# Substitutions in a minibinder against an anti-sigma B factor antagonist

The target is the anti-sigma B factor antagonist of Solidesulfovibrio carbinolicus.

Target sequence: MNNTNTAVTIALTGDITHANSSQWHERLLAALHDVKGLVVDAADLRMLSSAGLRMLLLLHRTAASRGQLLALASLPAAARDVMSVTGFLQHFAVYDNVEEAQKVLQAQP

Starting binder sequence: SEEDEEEFFEIYEKYEKIYAKAIRAIKKNDKGKIKKLKKPLIKVSKDLAKARKRFGLKDNAEEFDEYMKAYIRQID

All structures and binding outcomes described here are computed, and none has been measured.

## Round 1: R52Y

The R52Y variant is predicted to underperform the parent sequence, here the starting binder. Arg52, in binder helix 2, packs against target Thr86, whereas the tyrosine variant has no reliable pose. A rigid ring may fit this site less readily than a flexible, charged chain. The substitution is discarded.

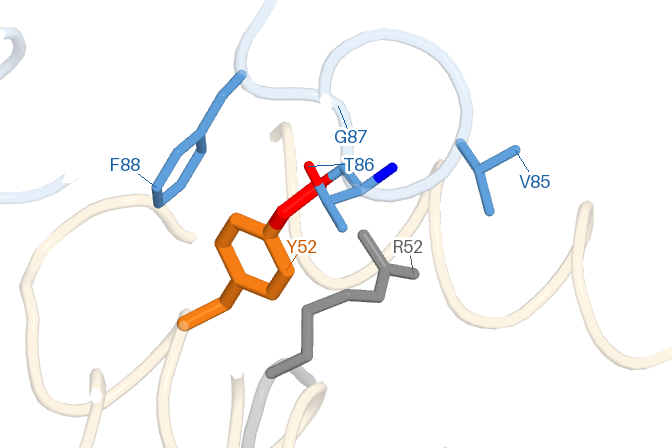
R52Y beside target Val85, Thr86, Gly87 and Phe88, with the old side chain gray, the new one orange and target residues blue. Throughout, dashed lines are the polar contacts of just the one model drawn; the discussion ignores those that don't recur across predictions.

## Round 2: E16D+K58F

E16D+K58F is a probable impairment to predicted binding. In the parent sequence, Glu16 of helix 1 packs against target Ser49 and Ser50 and hydrogen-bonds to Ser50, including its backbone. Binder loop residue Lys58 rests against target Gln90. The variant cannot be placed with confidence, the two effects cannot be separated, and neither substitution is kept.

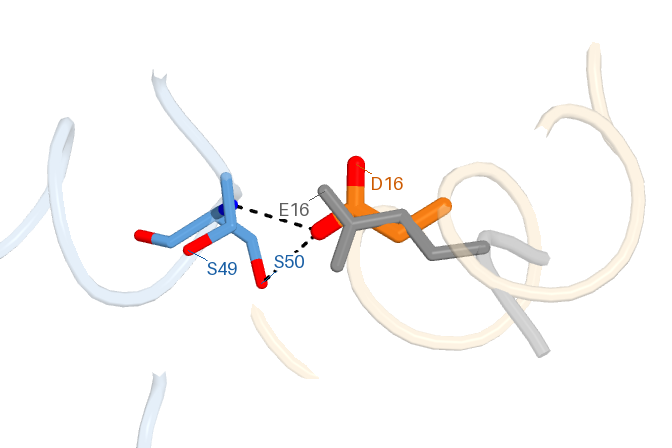
E16D near target Ser49 and Ser50.

## Round 3: R52K

Predicted binding with R52K improves greatly. Lysine keeps arginine's charge and its packing against target Thr86. Elsewhere, the backbone of binder Leu57 gains a hydrogen bond to target Gln90, and binder Lys58 and Glu63 meet target Gly87 and Val85, respectively, although binder Phe8 leaves target Phe88. The slimmer side chain may let the binder settle more closely around this stretch of the target. This variant becomes the parent sequence.

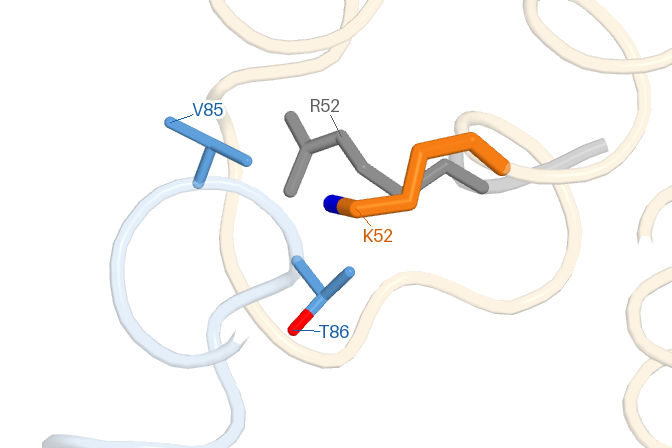
R52K beside target Val85 and Thr86.

## Round 4: E16D

Relative to the parent sequence, E16D is expected to bind worse. Binder Asp16 retains the hydrogen bonds to target Ser50 but loses the packing against Ser49 and Ser50. Aspartate has the same charge as glutamate and is shorter by a methylene, which suggests that length matters here. Glu16 stays.

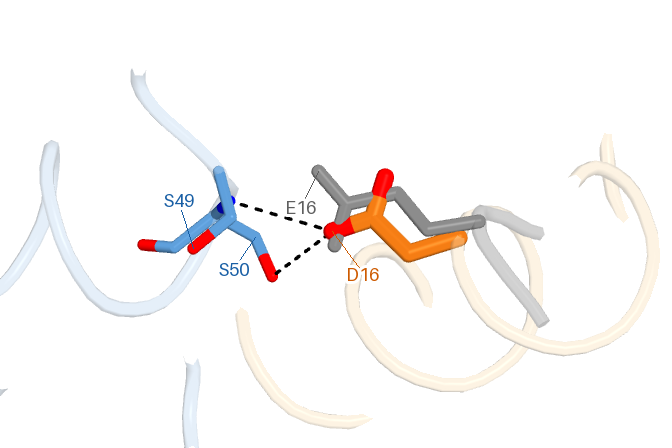
E16D with target Ser49 and Ser50.

## Round 5: F55D+F64L

F55D+F64L seems to hurt modelled binding severely. Phe55, in binder helix 2, packs against target Phe88, while Asp55 makes no lasting contact. In helix 3, Phe64 covers target Val85 and Thr86, but Leu64 reaches only Val85.

Binder helix 1 also changes partners. Phe8, Phe9 and Tyr12 gain target Phe88, Leu57 and Thr86, respectively, while Glu5, Phe9 and Tyr12 lose target Arg54, Ser50 and Leu53. Reduced aromatic cover of a hydrophobic patch is a plausible cause, though neither substitution is isolated. Both are dropped.

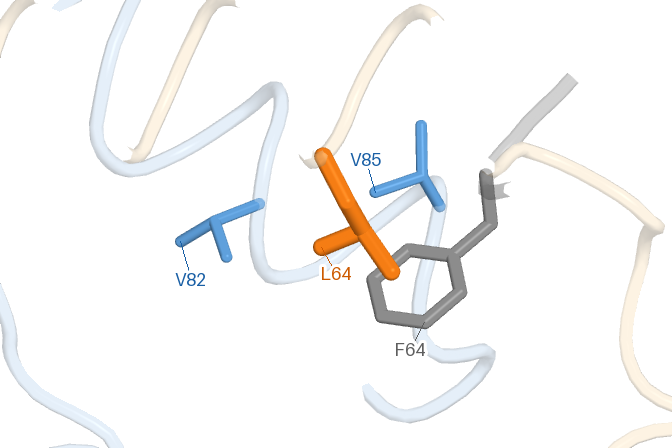
F64L near target Val82 and Val85, with the old binder laid onto the new pose.

## Round 6: E7D+Y12G

The E7D+Y12G variant is predicted to fall far short of the parent sequence. Both positions lie in binder helix 1, where Glu7 has no steady target contact and Tyr12 packs against target Ser50 and Leu53. No dependable pose emerges. Glycine removes the ring and tends to destabilize helices, making it the likelier cause, but this pair alone cannot establish that. Neither is retained.

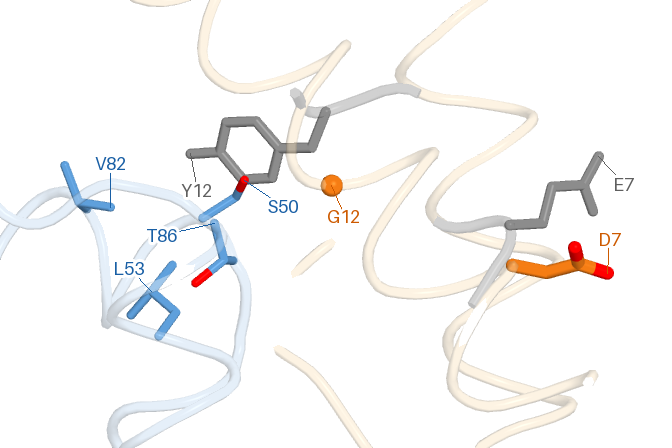
Y12G and E7D, shown with target Ser50, Leu53, Val82 and Thr86.

## Round 7: E13I+E16L+K52R

E13I+E16L+K52R is a probable major impairment in the predictions. In the parent sequence, binder Glu13 lies against target His18, Glu16 hydrogen-bonds to target Ser50, and Lys52 packs against target Thr86. The variant has no trustworthy pose. Leucine's side chain cannot form glutamate's hydrogen bonds, and K52R reverses round 3, so several causes are plausible. All three substitutions are discarded.

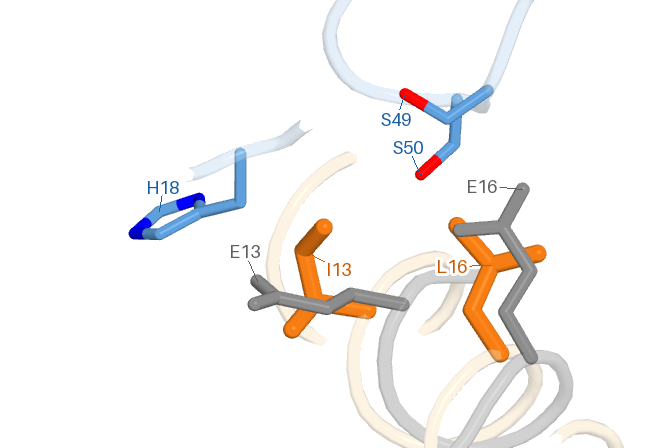
E16L and E13I near target His18, Ser49 and Ser50, with the variant laid onto the earlier design's pose.

## Round 8: N60F+E63Q

Computed binding with N60F+E63Q worsens sharply. In the parent sequence, loop residue Asn60 hydrogen-bonds to the backbone of target Val85, and Glu63 of helix 3 packs against the same residue. The variant's placement is uncertain. A phenyl ring cannot replace the asparagine's hydrogen bond, which may explain the result, although the loss of charge at binder position 63 could contribute. The pair is not kept.

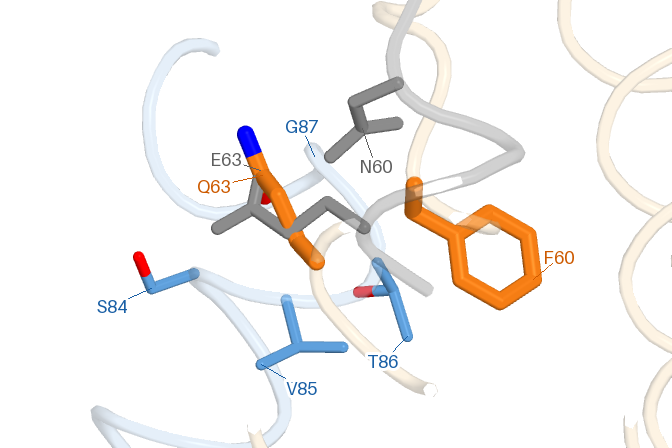
N60F and E63Q beside target Ser84, Val85, Thr86 and Gly87.

## Round 9: K52F+L57T

Relative to the parent sequence, K52F+L57T is expected to bind much worse. Binder Lys52 contacts target Thr86, while Leu57, in the binder's loop, packs against target Gly87 and Phe88 and hydrogen-bonds through its backbone to Gln90. As in round 1, a variant with a ring at position 52 yields no reliable pose. Threonine also offers less hydrophobic surface than leucine, so either change could be responsible. Both are dropped.

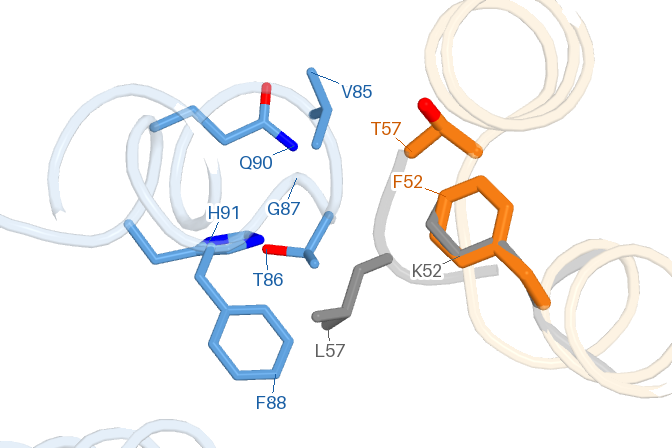
L57T and K52F near target Thr86, Gly87, Phe88 and Gln90, with the variant laid onto the earlier design's pose.

## Round 10: Y12W+K58E+E63N

Y12W+K58E+E63N appears to hurt predicted binding. Binder Trp12 keeps tyrosine's contacts with target Ser50 and Leu53 and extends to Val82 and Thr86. At binder position 58, glutamate loses lysine's contact with target Gly87, while Asn63 still meets target Val85.

The pose shifts, bringing binder Glu5, Phe9 and Lys17 against target Phe88, Leu57 and His18, respectively. Glu5 gives up its salt bridge to target Arg54, and binder Lys52 and Leu57 leave target Thr86 and Phe88. The new packing apparently fails to offset these losses, which cannot be assigned to any one substitution. The parent sequence is unchanged.

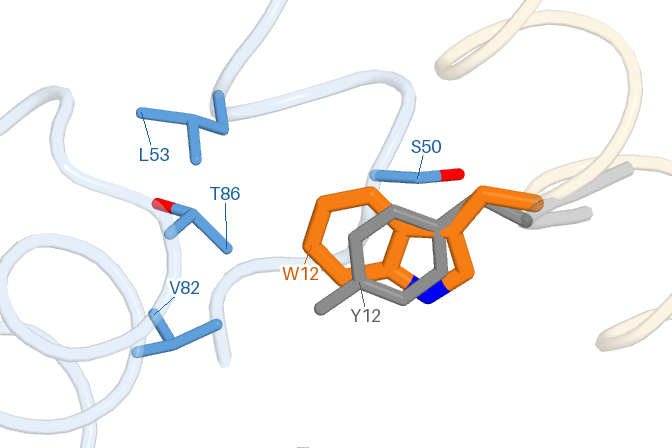
Y12W with target Ser50, Leu53, Val82 and Thr86.

## Round 11: E7D+I26K

The E7D+I26K variant is predicted to outperform the parent sequence. Both positions are in binder helix 1, and neither holds a steady target contact before or after substitution. The contacts therefore do not explain the gain, and neither change can be credited alone. Both are carried forward into the new parent sequence.

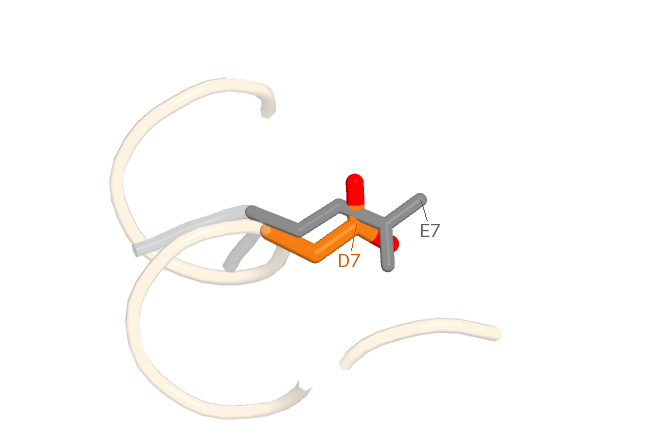
E7D, with no target residue close enough to be drawn.

## Round 12: E2L+D4L+Y12G

E2L+D4L+Y12G is a probable severe impairment to modelled binding. Binder Glu2 and Asp4, at the start of helix 1, have no stable contact with the target, whereas Tyr12 rests on target Ser50 and Leu53. The variant cannot be positioned reliably. It shares Y12G with round 6, pointing to the missing ring, though the leucines may also matter. None of the three is kept.

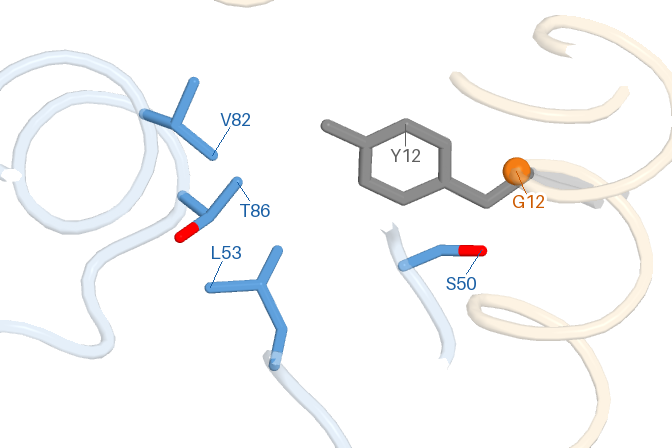
Y12G near target Ser50, Leu53, Val82 and Thr86.

## Round 13: Y12G

Predicted binding with Y12G worsens greatly. Removing the binder side chain that packs against target Ser50 and Leu53 is enough to leave the complex without a credible pose. This substitution could thus account for rounds 6 and 12 by itself, through lost packing, a less stable helix or both. Tyr12 stays.

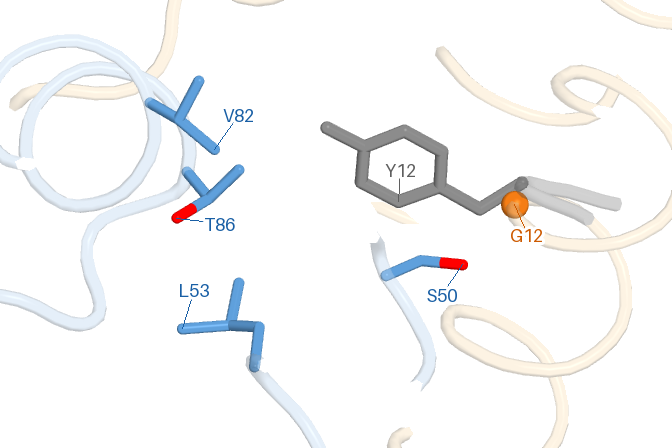
Y12G shown against target Ser50, Leu53, Val82 and Thr86.

## Round 14: E10R+S45A+A49I

Relative to the parent sequence, E10R+S45A+A49I is expected to bind better. Binder position 10 is in helix 1 and positions 45 and 49 are in helix 2, and none contacts the target consistently in either design. However, binder Phe8 regains target Phe88, Phe9 adds target Leu57, and Tyr12 adds target Thr86. The substitutions may adjust how the helices present these rings, although their separate contributions are unknown. All three enter the parent sequence.

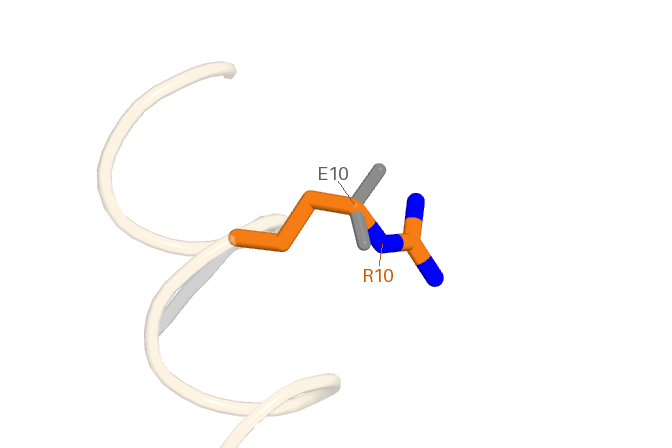
E10R, with no target residue near enough to be shown.

## Round 15: E16D

E16D seems to weaken computed binding. Binder Asp16 keeps the hydrogen bonds to target Ser50 and adds one to His18, but loses glutamate's packing against Ser49 and Ser50. Binder Lys52 also loses the hydrogen bond it makes to the target Thr86 backbone in the parent sequence, and Lys58 leaves target Gln90. The shorter side chain may satisfy its polar partners at the expense of the fit elsewhere. Glu16 is retained.

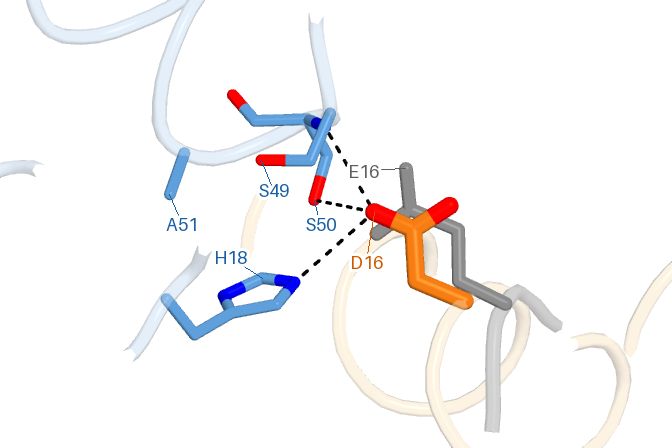
E16D with target His18, Ser49, Ser50 and Ala51.

## Round 16: Y12G

The Y12G variant is predicted to underperform the parent sequence by a wide margin. Binder Tyr12 now spans target Ser50, Leu53 and Thr86, whereas Gly12 only grazes Ser50. The hydrogen bond from binder Lys52 to the target Thr86 backbone also disappears. The ring appears to link two parts of the target surface that glycine cannot bridge. The substitution is discarded.

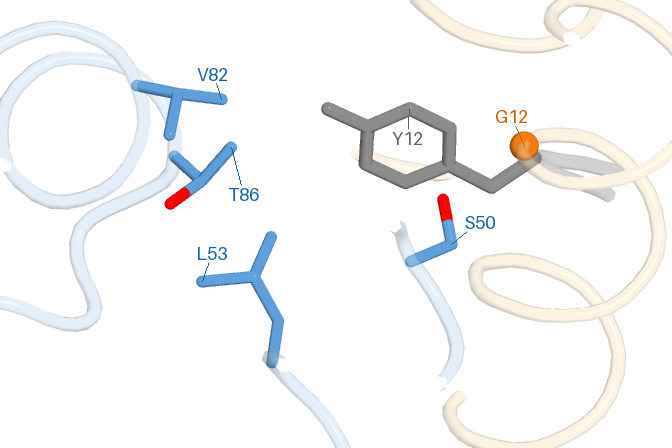
Y12G beside target Ser50, Leu53, Val82 and Thr86.

## Round 17: I11V+E16D

I11V+E16D is a probable impairment to predicted binding. Position 11, in binder helix 1, makes no steady target contact as either isoleucine or valine. Binder Asp16 again keeps its hydrogen bonds to target Ser50 without glutamate's packing. Binder Phe9 loses target Ser50, and Lys52 loses its hydrogen bond to the target Thr86 backbone. The resemblance to round 15 suggests that E16D is sufficient, leaving the effect of I11V unresolved. Neither is kept.

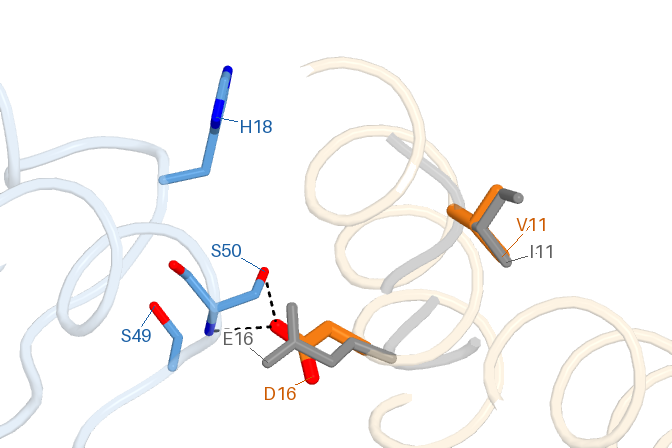
E16D and I11V, shown with target His18, Ser49 and Ser50.

## Final design and interface preferences

The best design is the round 14 variant, which carries E7D+E10R+I26K+S45A+A49I+R52K. It is predicted to bind far better than the starting binder, and its interface is modelled with confidence.

Final binder sequence: SEEDEEDFFRIYEKYEKIYAKAIRAKKKNDKGKIKKLKKPLIKVAKDLIKAKKRFGLKDNAEEFDEYMKAYIRQID

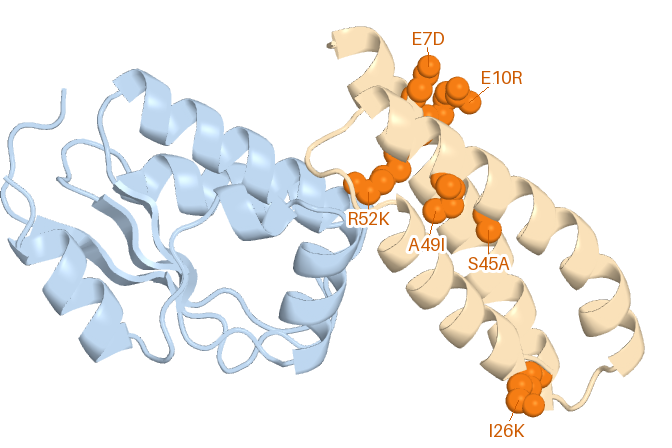
The whole final complex, with the target pale blue, the binder pale orange and side chains that differ from the start as orange spheres.

The predictions favor aromatic and aliphatic side chains over the target's hydrophobic surface. Binder Phe8, Phe9, Phe55 and Leu57 gather around target Phe88, with Phe9 and Tyr12 covering target Leu53. Binder Phe64 and Tyr67 lie against target Val85. Of these binder positions, only 12 is tested alone, and glycine there is strongly disfavored. Smaller residues at 55, 57 and 64, and tryptophan at 12, occur only in combinations predicted to bind worse.

Polar positions appear to need the right shape as well as the right charge. The models prefer glutamate to aspartate at binder position 16, where it both packs against and hydrogen-bonds to target Ser50. At position 52, beside target Thr86, they prefer lysine to arginine, and neither variant with a ring there fares well. Binder Asn60 hydrogen-bonds to the backbone of target Ser84 and Val85, and Lys58 rests on target Gly87 and Gln90. Binder Glu5 forms salt bridges with target Arg54 and Arg61, joined at Arg54 by Glu6, although these glutamates are never varied.

Overall, the predictions favor preserving these contacts, placing lysine at binder position 52 and seeking further gains at positions that do not touch the target directly.